The binder covers a largely helical face of a lysozyme from an unclassified Synechococcus. This surface runs from the target's first helix, across a central stretch of polar and hydrophobic side chains, to a glycine-rich loop and the helix after it. The binder is an 85-residue miniprotein with three helices.

Target sequence: MSEAEQLLAHEISNMCEPTIARHCKVPLAQCQYDALSSFIFNVGPGAFANSTLLKLLNLGDYHGAADQFLRWNKGGGRVLAGLVRRRAEERAMFISGIQPVNDQAFLVVGEKGESVVKLQTSLNLHGESIQIDGIFGPHTEDAVKRFQAKSGLVSDGIVGPRTWEKLEEKS

Starting binder: MKKKFSGKRMLKWKKRFLIDIAYSIKEKDDFSKETLKYIDKEVKRLEKLFKRQEKKASKEGKKIFKKLLDIVKRLNKLLEKKEKQ

A model of the two together, with the target as the first chain:
């Protein structure tokens, strides 16, 4: 990364970091952090704080949050081509940090990544209180087993298609 | 523990935004006064940012920010003509 990119990144990080730290209650991949920083720098912290994007993000709905970027394409009431392109690129960057849940192999203890973040977030929406750190550790395994038991599933701590189906039912 | 903004693609996006606006003005798109005020505000924000970063940058970095500031200068001239119409 060029010096110019590094200098700009430092400035924008300082401007946007307090807003992200204050308002975002879920883990963010680096690309998601970057997309949000680009967005907040453009629309401002007040607009972000009141956005549907932030509301969906804090519910663990990363795809819903990603789609909200596309709504922010106007300047002075007019759709601007530069904003349309920028929002699409921000959405694409944000999505690149999300793994498809229904397209995943089985998740087990020892896994890491965005699919584990989605799992942990979903478990908490269903009454658990585990850390959302993107690491499928013993605490996450125990929460999966509890969820499986109360959902009438085999309580094996292995997240497969049937467990995902139950997690994606409205709680 | 704390993530930092990586800066990847930000210069590309800001350059592209300025270029897209310049093309819209050159294609004689009519912009409302409200839209022109929005664009002017955003261009001024970018100008201040690029000037601050140019001052901090080494010789190589200054070249990049000076090229971006040249685009800002041309766009400001276009905006001044549109605001007077």
């Amino acid at each position: 990364m060029s010096e110019a990119e590094q200098l700009l990144a430092h400035e924008i990080s300082n401007m946007c970091e307090p807003t992200i730290a204050r308002h975002c209650k879920v883990p963010l991949a680096q690309c998601q952090y970057d997309a949000l920083s680009s967005f907040i720098f453009n629309v401002g912290p007040g607009a972000f704080a009141n956005s549907t994007l932030l509301k969906l993000l804090n519910l663990g709905d990363y795809h819903g949050a990603a789609d909200q970027f596309l709504r922010w394409n106007k300047g002075g009431g007019r759709v601007l081509a530069g904003l349309v392109r920028r929002r699409a690129e921000e959405r694409a960057m944000f999505i690149s940090g999300i793994q498809p849940v229904n397209d995943q192999a089985f998740l087990v203890v020892g896994e890491k990544g965005e699919s584990v973040v989605k799992l942990q977030t979903s478990l908490n929406l269903h009454g658990e209180s585990i850390q959302i750190d993107g690491i499928f550790g013993p605490h996450t395994e125990d929460a999966v087993k509890r969820f499986q038991a109360k959902s009438g599933l085999v309580s094996d701590g292995i997240v497969g298609p049937r467990t995902w189906e139950k997690l994606e039912e409205k709680s | 523990m704390k993530k930092k903004f990586s800066g990847k693609r930000m210069l590309k996006w800001k350059k592209r935004f300025l270029i897209d606006i310049a093309y819209s003005i050159k294609e004689k798109d009519d912009f409302s006064k409200e839209t022109l005020k929005y664009i002017d505000k955003e261009v001024k924000r970018l100008e201040k940012l690029f000037k601050r970063q140019e001052k901090k940058a080494s010789k190589e970095g200054k070249k990049i920010f000076k090229k971006l500031l040249d685009i800002v200068k041309r766009l400001n001239k276009l905006l001044e003509k549109k605001e007077k119409q």

Every structure and every verdict on binding here comes from computation, not from experiment. Each trial mutates the parent, meaning the best design so far, and is compared with it.

Trial 1 makes S24E in the binder's first helix, and predicted binding improves. Ser24 has no steady contact, whereas Glu24 forms a salt bridge with target Arg78, lies against Leu80 and hydrogen bonds to the Ala81 backbone. The longer, acidic side chain probably helps by reaching a positive charge that serine cannot. This design becomes the parent.

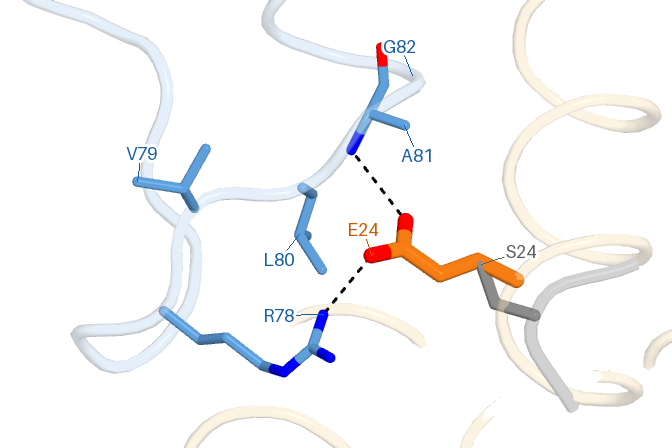
S24E beside target Arg78, Leu80 and Ala81, with the old side chain in gray, the new one in orange and target residues in blue. These views use one predicted model apiece and draw its polar contacts as dashes; a bond that most other predictions lack is treated as absent in the text.

Trial 2 tests F5I in the binder's N-terminal loop and leaves predicted binding unchanged. Phe5 touches target Ala9, Ile12, Ser13, Asp34 and Ser37. The smaller Ile5 keeps Ile12 and Ser13 and adds Tyr33, while neighboring contacts rearrange. An aromatic ring seems unnecessary here, but the parent stays.

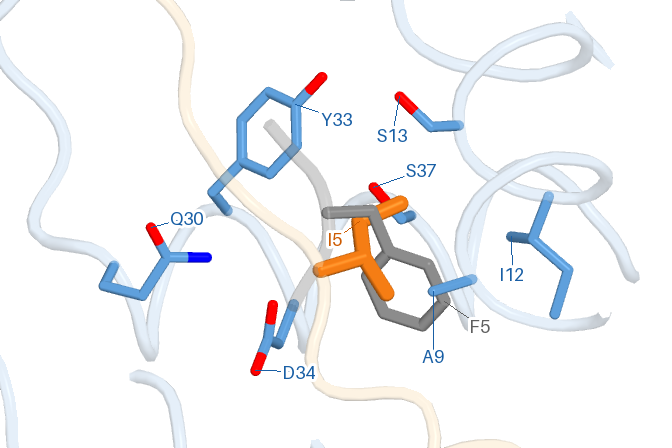
F5I with target Ala9, Ile12, Ser13, Tyr33, Asp34 and Ser37.

Trial 3, L49V in the second helix, makes no real difference to predicted binding. Leu49 rests on target Leu8, Glu11 and Phe41, and valine reaches only Glu11. The position apparently tolerates a shorter hydrophobic residue. Leucine is retained.

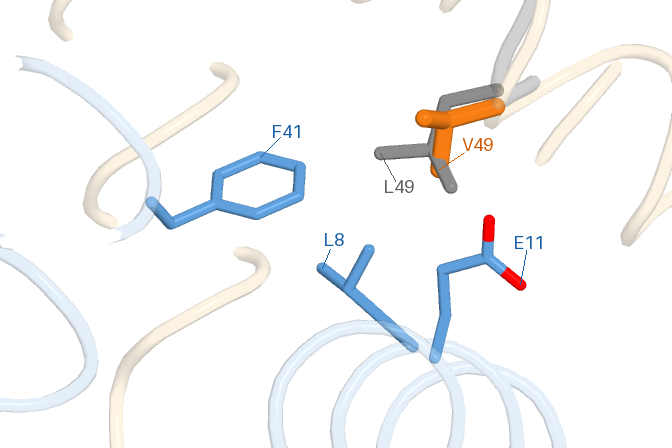
L49V near target Leu8, Glu11 and Phe41.

Trial 4 combines M1S, K14L and R45K, and predicted binding is improved. Binder Lys14 lies on target Phe41, close to the like charge of Arg86. Leu14 removes that charge and packs against both Leu8 and Phe41, a plausible benefit on a hydrophobic patch. Binder Lys45 keeps the arginine's contacts with target Phe41 and adds a hydrogen bond to the Asn42 backbone. Position 1 has no steady contact either way. All three mutations carry forward, with their separate contributions unknown.

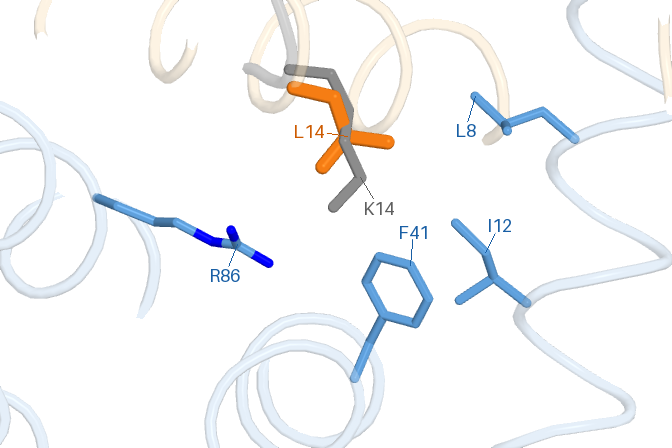
K14L among target Leu8, Ile12, Phe41 and Arg86.

Trial 5 pairs K2N with F5I, giving improved predicted binding. Neither residue at position 2 holds a contact. Ile5 shares the phenylalanine's packing on target Ala9, Ile12 and Asp34 and trades Ser37 for Tyr33, while binder Arg9 gains a salt bridge to target Asp34. F5I alone was neutral on an earlier parent, so the gain could reflect K2N, the pairing or the new background. Both are kept.

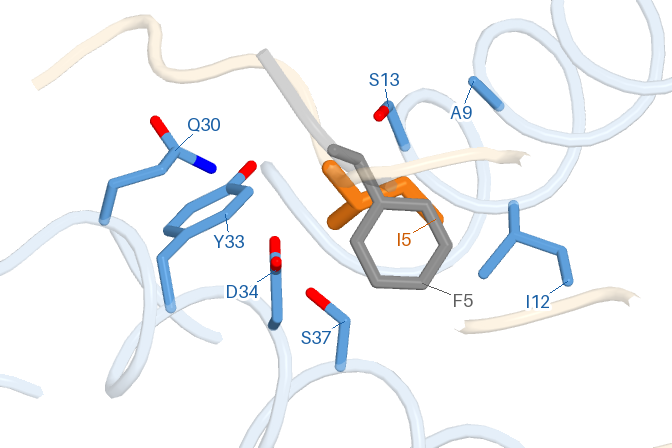
F5I with target Ala9, Ile12, Tyr33, Asp34 and Ser37.

Trial 6 introduces A57R and G61E, around the start of the third helix, and predicted binding is sharply reduced. Binder Ala57 and Gly61 only graze the target near Glu3, and neither replacement finds a steady partner. The pose shifts, and binder Lys3 and Lys4 lose contacts with target Gln30. Large, charged residues may fit this corner poorly. The pair is dropped.

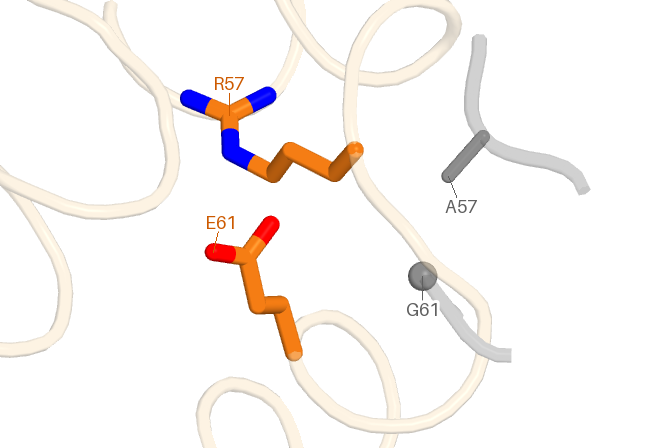
A57R and G61E, with the old binder laid onto the new pose and no target residue close enough to draw.

With R52K in trial 7, predicted binding holds steady. Lysine preserves the second helix's salt bridge from this position to target Glu11, suggesting that either positive side chain serves. The parent keeps Arg52.

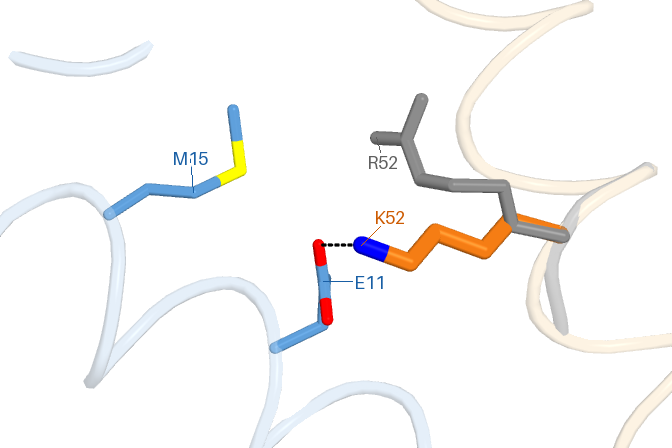
R52K beside target Glu11 and Met15.

Trial 8 makes L14K, E24F and L49F, and predicted binding falls steeply. No confident pose emerges, so the new contacts cannot be read. Chemically, the set returns a positive charge near target Arg86, removes the acid that pairs with Arg78 and puts a bulky ring by Leu8 and Phe41. Any of these could contribute, and none is kept.

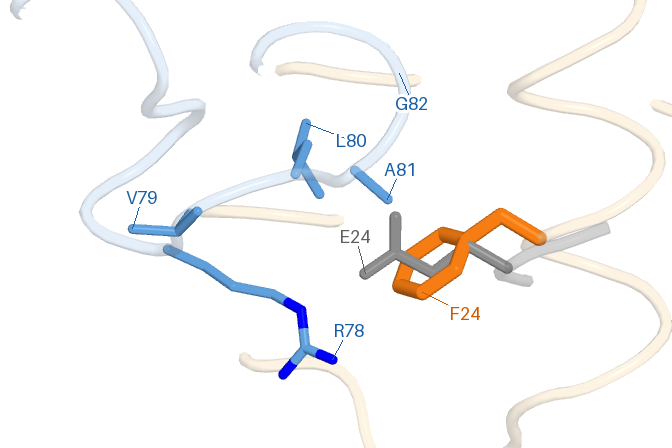
E24F near target Arg78, Leu80 and Ala81, with the variant laid onto the earlier design's pose.

In trial 9, F17M and K56D greatly reduce predicted binding. In the first helix, Met17 keeps the phenylalanine's contacts with target Gly82 and Leu83 but misses Arg86. At the end of the second helix, Asp56 loses the lysine's packing on target Leu7 and its salt bridge to Glu11, and brings a negative charge to an acidic region. Either change could be costly, and both are discarded.

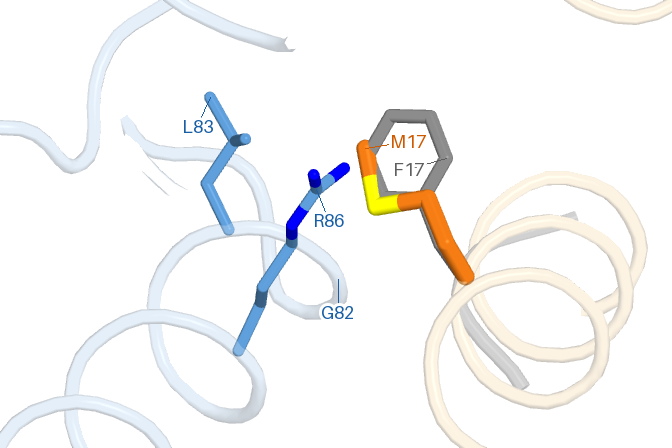
F17M against target Gly82, Leu83 and Arg86.

Trial 10 changes the first helix with K8R, R16Y and I21F, and predicted binding is unchanged. Binder Arg8 touches target Glu5 as lysine does. Tyr16 gives up a salt bridge with target Glu89 but also removes a like charge beside Arg85, effects that may cancel. Phe21 only brushes target Leu80, where isoleucine packs. The parent stands.

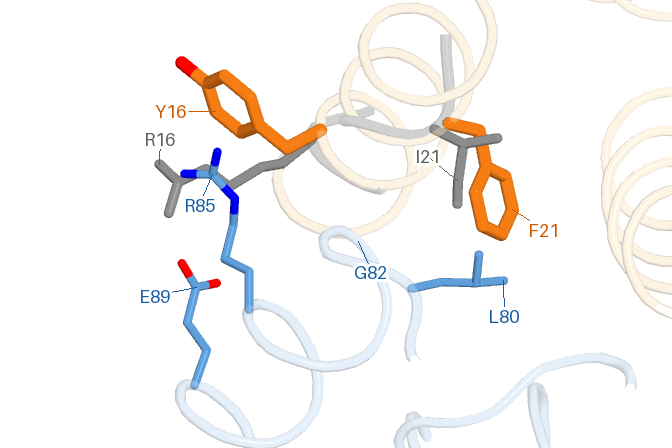
R16Y and I21F with target Leu80, Gly82, Arg85 and Glu89.

Trial 11, K8R with K56L, also leaves predicted binding level. Binder Arg8 gains a salt bridge to target Glu5, while Leu56 loses the one to target Glu11 but still rests on Leu7. The charge at position 56 may be dispensable, or the new bridge may compensate. Neither mutation is adopted.

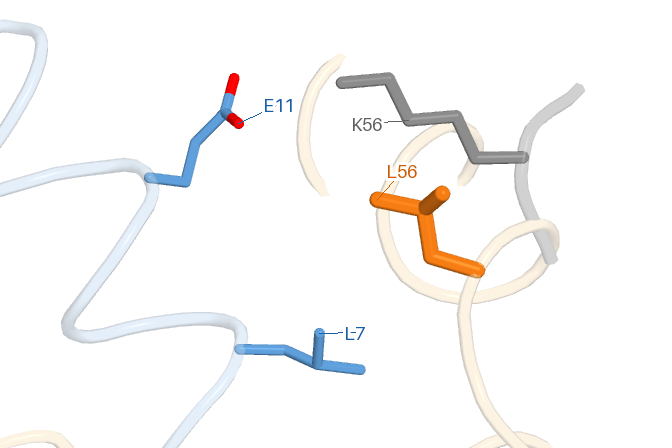
K56L beside target Leu7 and Glu11.

Trial 12 brings F17I, R52H and Q53N, and predicted binding is reduced. Ile17 retains target Arg86 but loses Gly82 and Leu83. The shorter His52 forms no salt bridge with target Glu11, and Asn53 keeps Leu7 without reaching Glu11. Binder Trp13 also slips off target Glu89 and Glu90. With packing thinned in several places, no single cause stands out. The set is dropped.

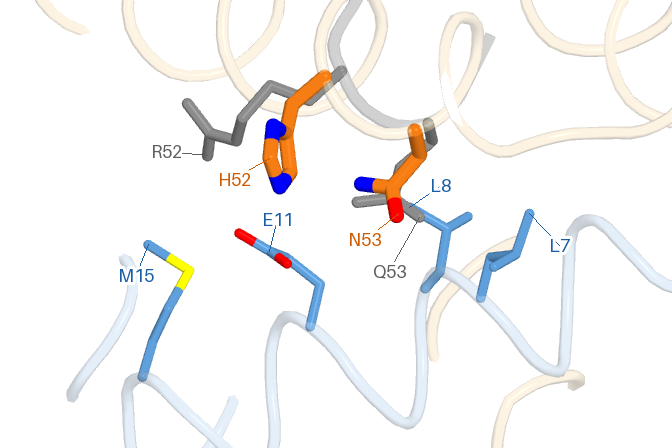
R52H and Q53N near target Leu7, Leu8, Glu11 and Met15.

Trial 13 makes Y38R in the second helix, and the reduction in predicted binding is large. Tyr38 hydrogen bonds to target Asn42 and packs on Gly75, Leu80 and Leu83. Arginine keeps only Gly75, and binder Lys45 loses its bond to the target's Asn42 backbone. Tyrosine probably suits this site because its ring covers the leucines while its hydroxyl can meet a polar partner. Tyr38 stays.

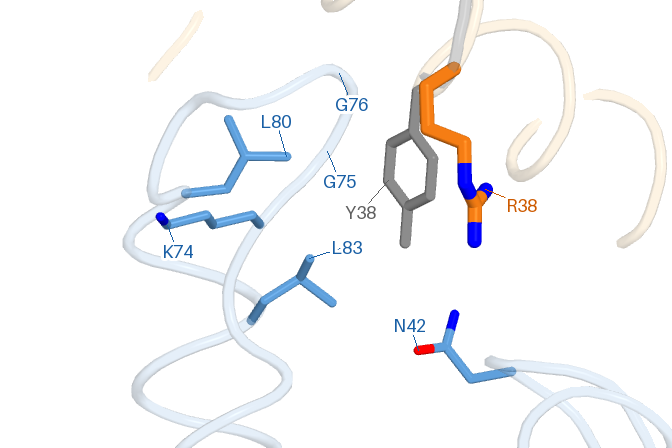
Y38R among target Asn42, Gly75, Leu80 and Leu83.

Trial 14 combines K4V and R9M, and predicted binding improves. Val4 preserves a backbone hydrogen bond to target Gln30 and adds packing on Ala9 and His10. Met9 still lies against target Asp34 and Met93, though the arginine's salt bridge is gone. Nonpolar contact may be worth more than charge here, but the two effects are not separated. This becomes the parent.

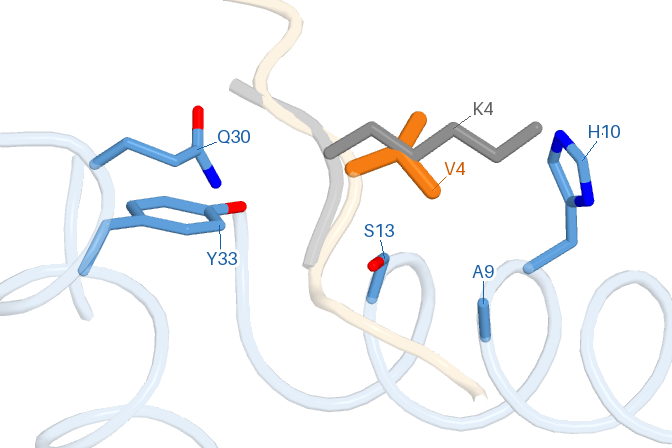
K4V with target Ala9, His10 and Gln30.

For M10L, K56F and A57S in trial 15, predicted binding is much reduced. In the first helix, Leu10 holds target Leu8 and Ile12 but loses the methionine's contact with Ser38. Phe56 leaves target Leu7 and Glu11 for Ala4, and Ser57 finds no steady partner. Binder Leu14 also comes off target Phe41, suggesting looser central packing. The parent is retained.

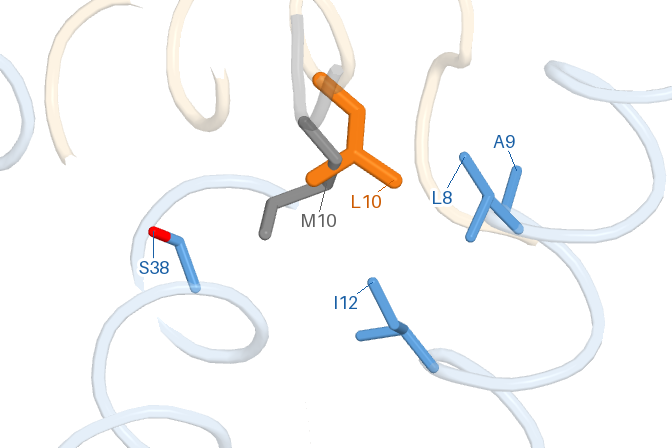
M10L near target Leu8, Ile12 and Ser38.

Trial 16 tries I5N and F65W, which reduce predicted binding. Polar Asn5 leaves the isoleucine's site on target Ala9, Ile12 and Tyr33, instead touching Gln30 and bonding through its backbone to Asp34. Binder Lys3 loses contacts as the loop rearranges. In the third helix, Trp65 touches target Ala4 just as phenylalanine does, so the loop is the likelier cause, though it is not isolated. Neither is kept.

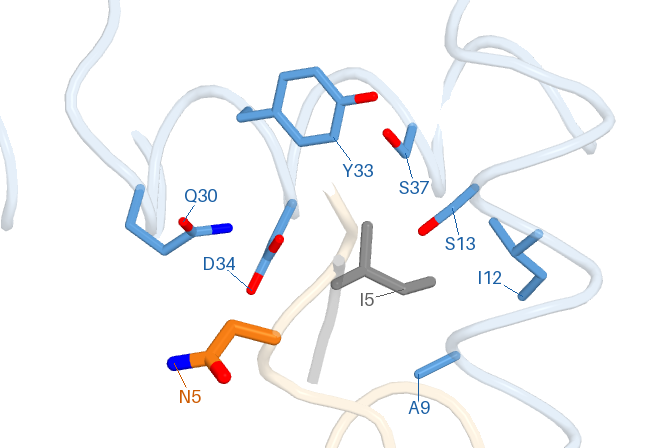
I5N with target Ala9, Ile12, Gln30, Tyr33 and Asp34.

Trial 17 applies M10L, K56M and F65R, and predicted binding drops markedly. Leu10 keeps only target Ile12, Met56 loses Leu7 and Glu11, and Arg65 merely skims Ala4 and Leu7. Binder Leu14 again leaves target Phe41. The resemblance to trial 15 casts suspicion on branched leucine replacing flexible methionine, but both trials also alter position 56. The parent stays.

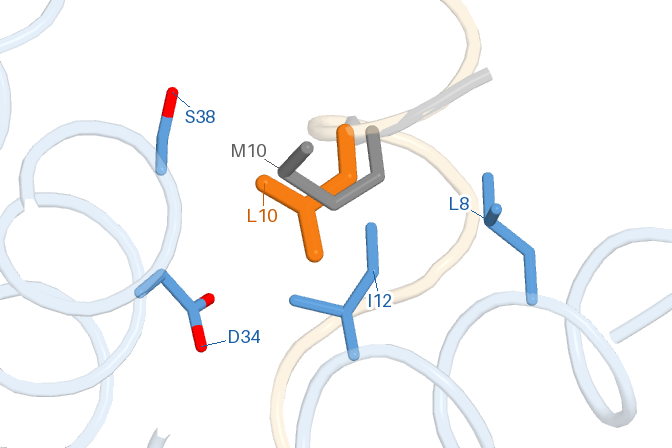
M10L among target Leu8, Ile12, Asp34 and Ser38.

The best design overall comes from trial 14. It carries M1S, K2N, K4V, F5I, R9M, K14L, S24E and R45K, with a confidently modelled interface and far better predicted binding than the start.

Final binder: SNKVISGKMMLKWLKRFLIDIAYEIKEKDDFSKETLKYIDKEVKKLEKLFKRQEKKASKEGKKIFKKLLDIVKRLNKLLEKKEKQ

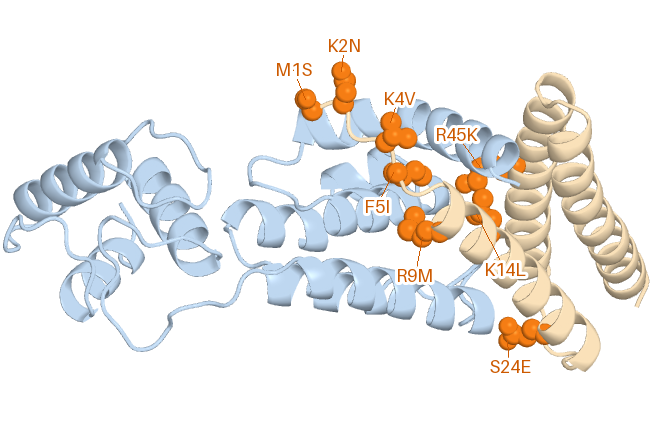
The final complex, with the target in pale blue, the binder in pale orange and side chains that differ from the start as orange spheres.

The predictions favor a hydrophobic center with matched charges around it. The clearest evidence, from single mutations, supports glutamate at binder position 24 facing target Arg78, and tyrosine at 38 spanning target Asn42, Leu80 and Leu83. Combined mutations suggest keeping binder Met10 and Leu14 over the target's Leu8, Ile12 and Phe41 patch, and binder Phe17 against target Gly82, Leu83 and Arg86. Binder Trp13 packs near target Glu89 and Met93, but is never varied. Nonpolar residues appear to suit binder positions 4, 5 and 9. Position 49 accepts leucine or valine, position 52 accepts arginine or lysine opposite target Glu11, and position 56 fares best in designs where it still reaches target Leu7.

The predictions disfavor arginine at binder position 38. Less certainly, because these changes come in groups, they argue against a positive charge at 14, a polar residue at 5, leucine at 10, an acid at 56, loss of the ring at 17, and large charged side chains at 57 and 61.